Researcher: How does the starting nanobody sit on its target, a DUF86 domain-containing protein from Brevundimonas?

Target: MSDEADANLIAEILDAAGRVKSYIATEGREGFMRQTQVYDAVCMNLLRTGECARFLSDGIKTRLPDIPWLDIVNLRNRVAHSYETLKPDVLWLIASISLPELDQALRSLDDV

Starting nanobody: EVQLVESGGGLVQAGGSLRLFCAASGFSISPRAMAWLRQAPGKRREWVATISSDGIIVYADSVKDRFTISRDNAKNTVSLQMNSLKPEDTAIYFCARFFGWGSDLDVGALTYWGQGTQVTVSS

A model of the two together, with the target as the first chain:
């Protein structure tokens, strides 16, 4: 069942990435920087991503060695516990570049 | 050994153009996102533009429509075409490998920097 658990975690990451992509396509960087609702929605989905990454098996993680799994999990911890210290410019780059690249890497796995 | 070498900086009058180049060695840029940053005297480093491995491009609002980032995977280079330059664009410009899930640009988001190339825009 670890394969099924990993598949469910991956599906949740892909869903979170899709939501972030939609939000930032609709609102742009200006909306992300100025509208608390947009910012909070993006951060919640980054938290979801990091939570799922925390539970992904080493079997998945070793297949994607270029993905910085520890940093993803640490971002989840920062969002959950130190929200006021987050840097919006950094989160924008994560949301607009890094999360889509994780999405693509996960989709490249042909057995999940 | 991993190296990023920026070039193409110089002195230019406001309204002018410059093209910056970044040559990477010791790794392939092909599977990596690459970025330009800049640092003006007395200021923190400011992100300028990022280009992903599959060609997704994001610009800072201050340079959008004036700057164009591009990559040449075969030559292992990244370029930044800067048009309609303003005195506020004066800075040292750095190329970096974007490797980013860190919560801070100096930690985990970008792991390698070049020495930078100076751009000075006179009015």

Modeller: Numbering each chain sequentially, the binder's CDR3 sets Trp101 among target residues including Pro68, Ile72, Leu75 and Ile94, while CDR2 covers target Ile97. Binder Arg32, Asp61 and Asp104 form salt bridges with target Asp66, Arg29 and Lys87, respectively. All structures and binding outcomes here are computed predictions, not measurements.

Researcher: Would Ala33Lys with Gly108Ser in the binder disrupt binding?

Modeller: Yes, predicted binding worsens. In CDR1, Ala33 grazes target Ile97 and Glu101, while CDR3's Gly108 has no stable contact. Lysine may be too long here, but the candidate has no reliable pose and neither substitution is isolated.

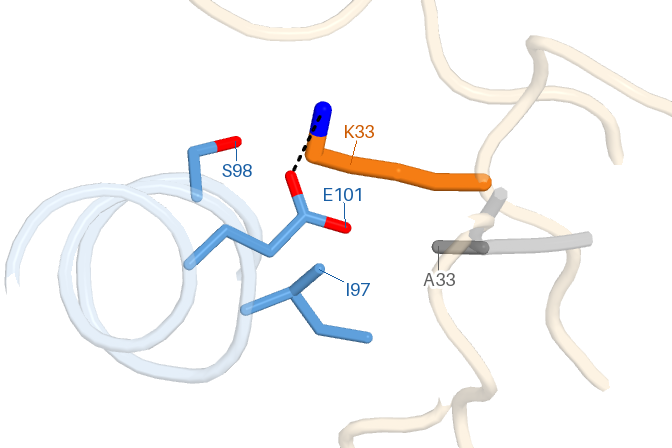
Ala33Lys beside target Ile97, Ser98 and Glu101, with the old side chain gray, the new one orange and target residues blue. Throughout, dashed lines are the polar contacts of just the one model drawn; the text follows the consensus of the predictions, so the two can differ.

Researcher: Should I worry about Ala33Arg with Trp101Thr?

Modeller: Yes, binding is predicted to worsen greatly. Threonine probably cannot fill the largely hydrophobic site that holds tryptophan's rings, though arginine could also crowd the interface. No dependable pose emerges to clarify this.

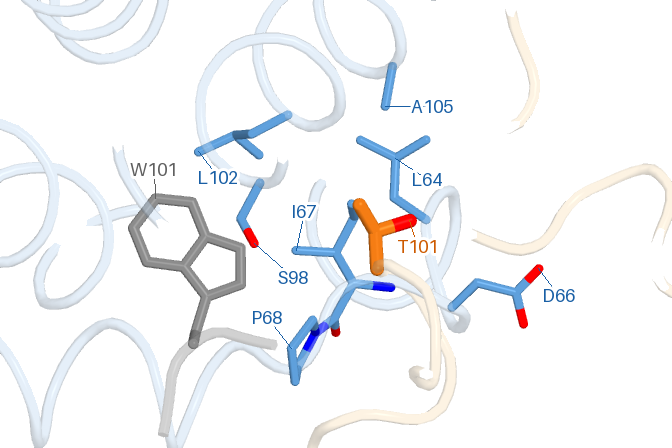
Trp101Thr, with the candidate laid onto the parent's pose, near target Pro68, Ser98 and Leu102.

Researcher: How do you rate Asp104Ile with Ala109Gly for affinity?

Modeller: Null, most likely, by prediction. In CDR3, Ile104 trades the salt bridge to target Lys87 for a glancing contact with target Leu93, and position 109 stays disengaged. Binder Arg32 and Ser103 also lose their bonds to target Asp66 and Arg78. The contacts don't explain why these losses are tolerated.

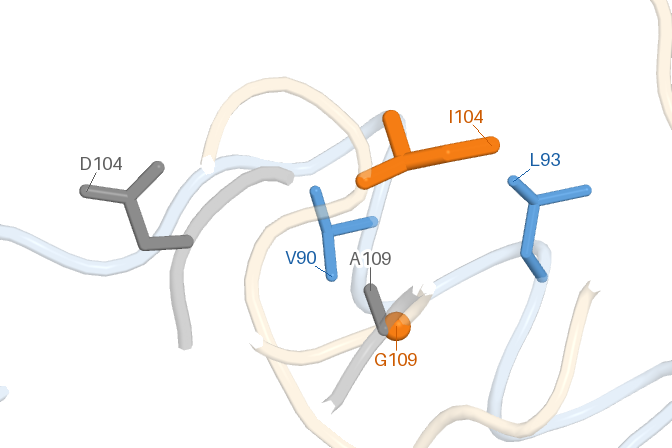
Asp104Ile and Ala109Gly, with the old binder laid onto the new pose, near target Val90 and Leu93.

Researcher: Would Ser103Gly disrupt binding?

Modeller: No, modelled binding looks undisturbed. This CDR3 serine hydrogen-bonds to target Arg78, whereas glycine only skims target Arg78, Lys87 and Val90. The bond may be worth little because water can replace it.

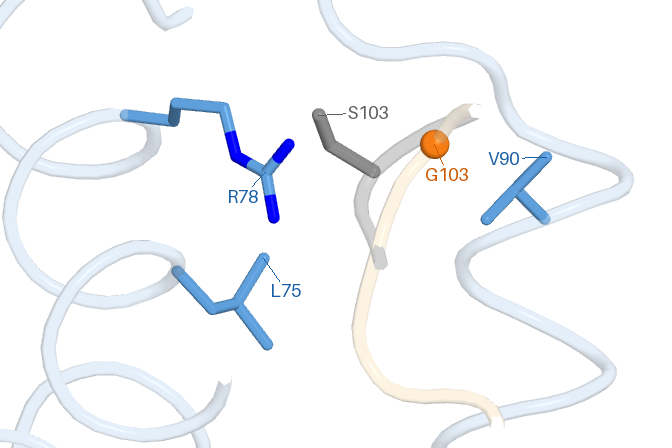
Ser103Gly beside target Leu75, Arg78 and Val90.

Researcher: Should Trp101Ser with Gly102Gln concern me?

Modeller: Yes, binding is predicted to worsen, and the pose becomes uncertain. Losing tryptophan's broad packing is a plausible cause. However, neighbouring Gly102 lies close to target Val90 and Ile94, where glutamine might not fit.

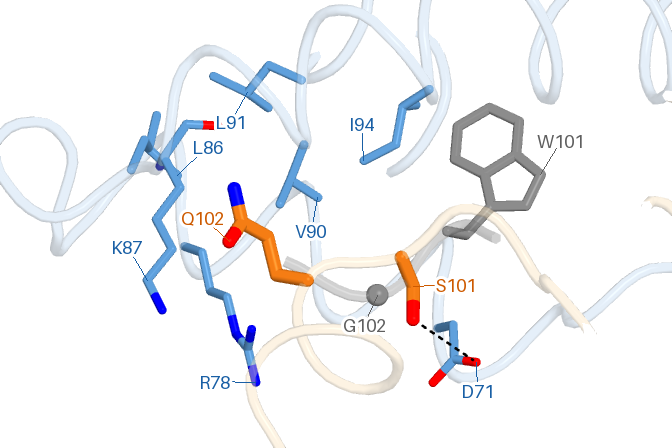
Trp101Ser and Gly102Gln near target Asp71, Arg78, Val90 and Ile94.

Researcher: Is Ser103Val positive, negative or null for affinity?

Modeller: The prediction is null. Valine rests against target Arg78 in place of serine's hydrogen bond, again suggesting that the hydroxyl is dispensable. The starting design remains the parent sequence.

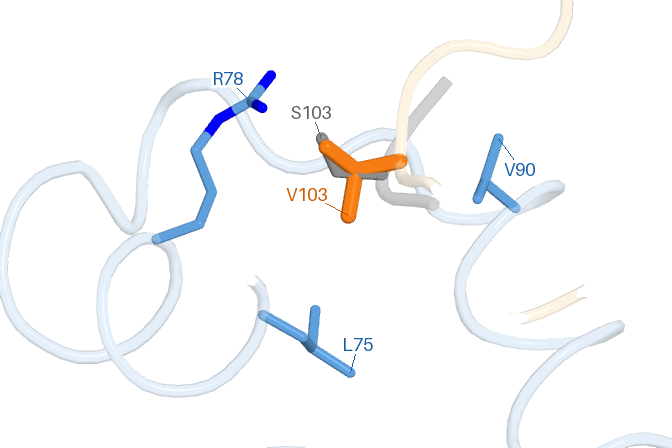
Ser103Val beside target Leu75, Arg78 and Val90.

Researcher: Would Arg32Phe with Ser52Gly disrupt binding?

Modeller: No, predicted binding improves, and both enter the parent sequence. In CDR1, position 32 gives up its salt bridge to target Asp66 and just brushes target Glu101. In CDR2, Gly52 touches target Ile97 less than serine does. Binder Phe99 gains packing against target Ile67, while binder Asp61 loses its salt bridge. The loops may settle more comfortably, but neither substitution can take sole credit.

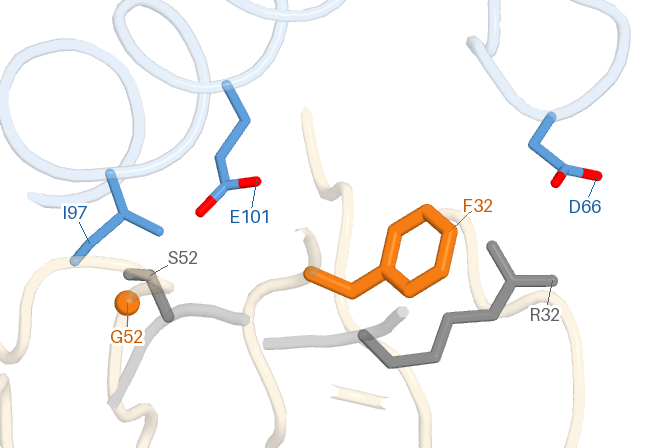
Arg32Phe and Ser52Gly with target Asp66, Ile97 and Glu101.

Researcher: Should I worry about Ser53Val?

Modeller: No, it is expected to enhance binding, and it joins the parent sequence. This CDR2 serine scarcely reaches target Glu101 and Gln104, whereas valine packs against both, plausibly using the carbon stems of those polar side chains. Binder Phe32 now meets target Asp66, although binder Phe99 leaves target Ile67.

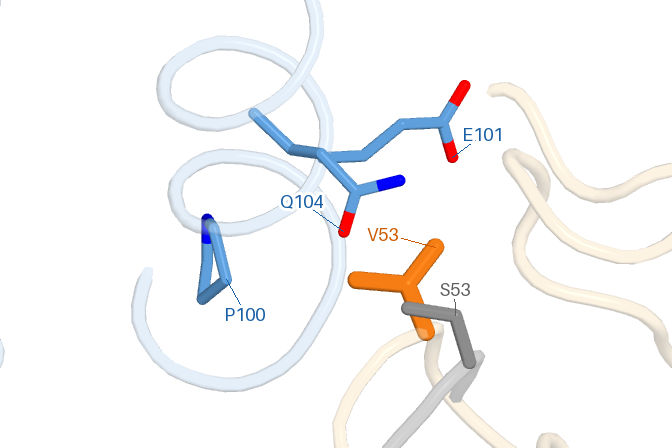
Ser53Val beside target Pro100, Glu101 and Gln104.

Researcher: How do you rate Phe99His?

Modeller: Positive, with a large predicted gain, so it enters the parent sequence. This CDR3 phenylalanine lies against target Asp66 and Pro68. Histidine keeps the Pro68 contact and takes over a backbone hydrogen bond to target Ser98 from binder Gly100. Binder Asp104 also gains packing against target Lys87. The smaller, polar ring may let the whole loop seat better.

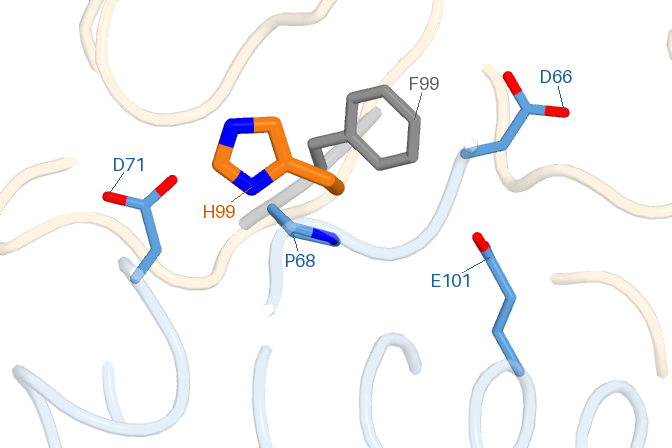
Phe99His among target Asp66, Pro68, Asp71 and Glu101.

Researcher: Would His99Tyr disrupt binding?

Modeller: Yes, predicted binding falls sharply. Tyrosine still meets target Pro68, but the bond to target Ser98 reverts to binder Gly100, and binder Asp104 loses its added packing. This resembles the phenylalanine arrangement, suggesting that a six-membered ring fits less well even with a polar group attached.

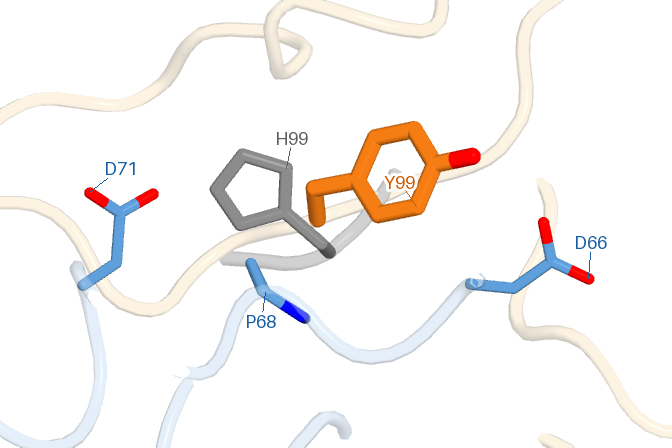
His99Tyr beside target Asp66, Pro68 and Asp71.

Researcher: Is Phe98Met cause for concern?

Modeller: Yes, binding is predicted to be far worse. In CDR3, Phe98 spans target Leu93 and Ile97, while methionine keeps only Leu93. The binder also loses His99's backbone bond and Asp104's packing, so the rigid ring may brace the loop.

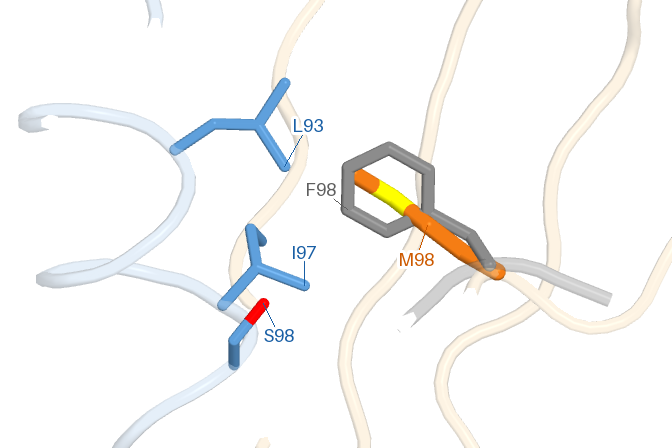
Phe98Met beside target Leu93, Ile97 and Ser98.

Researcher: Rate Ile56Leu for affinity.

Modeller: Most likely null, as modelled, so the parent sequence keeps isoleucine. Both side chains at this CDR2 position contact target Ile97. Leucine also reaches target Ser96, but the two similarly sized hydrophobic residues seem interchangeable.

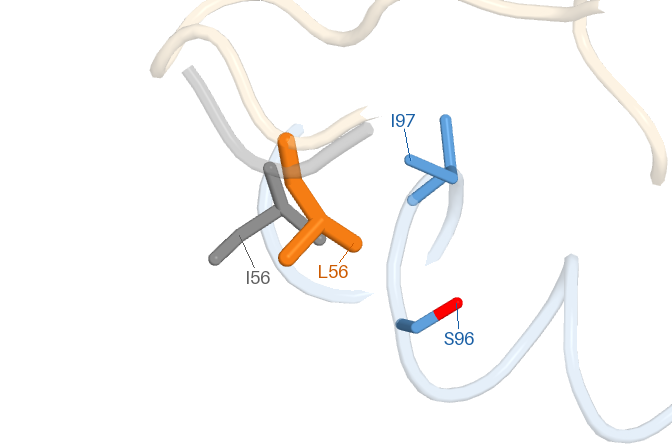
Ile56Leu beside target Ser96 and Ile97.

Researcher: Would Asp104Tyr disrupt binding?

Modeller: Yes, the predicted loss is large. Tyrosine packs against target Leu75, Arg78, Leu86, Lys87 and Val90 and hydrogen-bonds to the Lys87 backbone. Yet the salt bridge goes, and target Arg78 loses its backbone hydrogen bonds with binder Trp101 and Gly102 and its packing with binder Ser103. Since the earlier isoleucine candidate tolerates losing the charge, albeit in another background, tyrosine's bulk may be displacing the loop.

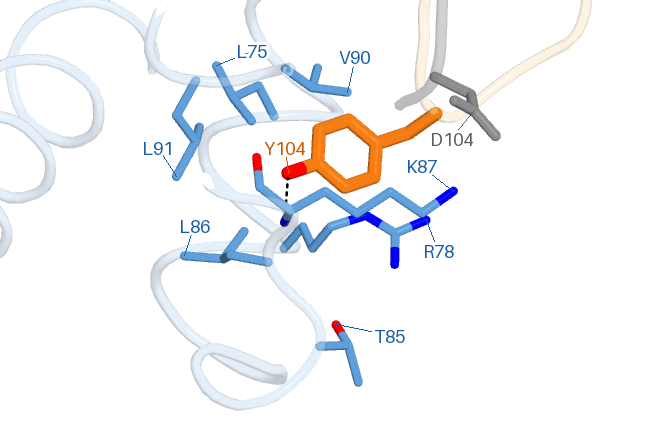
Asp104Tyr, with the old binder laid onto the new pose, near target Leu75, Arg78, Leu86, Lys87 and Val90.

Researcher: Should I worry about Arg97Leu?

Modeller: Yes, binding is predicted to worsen greatly. The parent's CDR3 Arg97 forms a salt bridge with target Asp66, which leucine cannot make. That charge pair probably matters, though the candidate has no trustworthy pose to inspect.

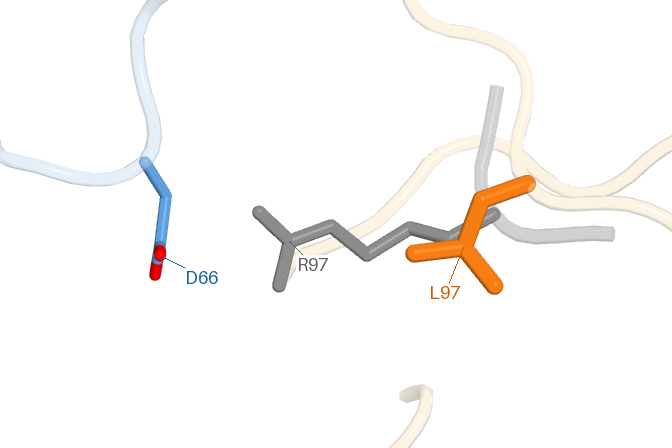
Arg97Leu beside target Asp66.

Researcher: How do you rate Phe98Met with Leu105Ile?

Modeller: Strongly negative for predicted affinity. In CDR3, Ile105 retains leucine's contacts with target Val90 and Leu93 and adds target Asp89. The losses seen with Phe98Met alone all recur, so methionine probably accounts for the decline, and isoleucine does not rescue it.

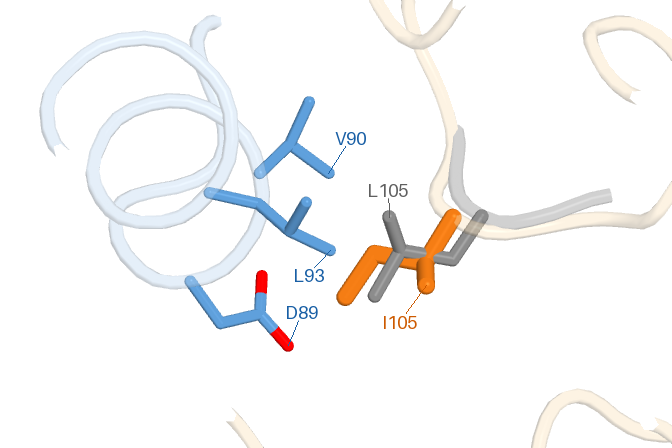
Leu105Ile beside target Asp89, Val90 and Leu93.

Researcher: Would Gly100Arg disrupt binding?

Modeller: Yes, computed binding is far worse. This CDR3 glycine lightly touches target Val90, Ile94 and Ser98, whereas arginine grazes only Ser98. Binder Val53 gains packing with target Pro100, and binder Ser103 a hydrogen bond to target Arg78. However, binder Ala33, His99 and Trp101 lose backbone bonds to target Glu101, Ser98 and Arg78, respectively. The loop may need glycine's small size or flexibility.

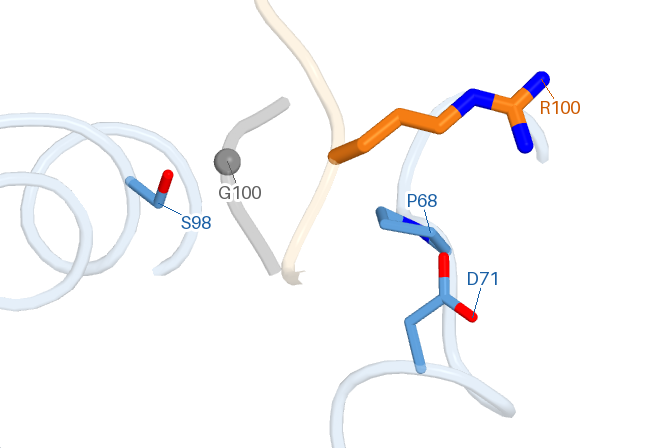
Gly100Arg near target Pro68, Asp71 and Ser98.

Researcher: Which candidate is best overall?

Modeller: The one carrying Arg32Phe, Ser52Gly, Ser53Val and Phe99His, which has a confidently modelled interface and far better predicted binding than the start.

Its sequence is: EVQLVESGGGLVQAGGSLRLFCAASGFSISPFAMAWLRQAPGKRREWVATIGVDGIIVYADSVKDRFTISRDNAKNTVSLQMNSLKPEDTAIYFCARFHGWGSDLDVGALTYWGQGTQVTVSS

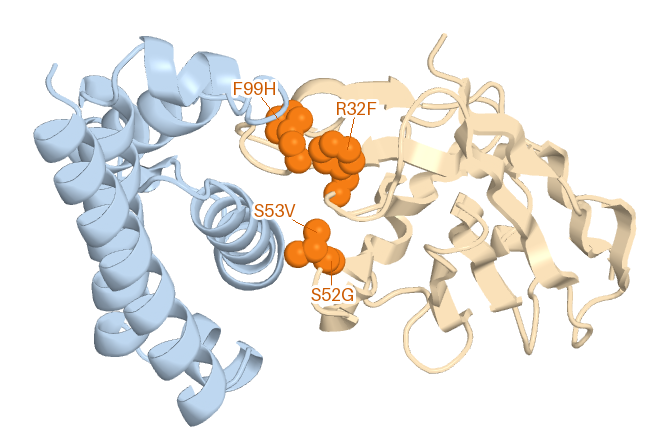
The whole final complex, with the target pale blue, the binder pale orange and side chains that differ from the start as orange spheres.

Researcher: What does this target want from a binder?

Modeller: The predictions favor a hydrophobic centre built on CDR3: Trp101 between target Pro68, Leu75 and Ile94, aromatic Phe98 across target Leu93 and Ile97, and Leu105 alongside. Around it, they favor binder histidine at 99, glycine at 100, a positive Arg97 facing target Asp66, and a compact Asp104 near target Lys87. In the binder's other loops, they favor valine at 53 and Phe32 paired with Gly52, while keeping position 33 small looks prudent.

Binder positions 56 and 103 tolerate the modest changes tried. The predictions argue against stripping the rings from 98 or 101, or adding bulk at 99, 100 or 104, where extra contacts can come at the cost of the loop's backbone hydrogen bonds.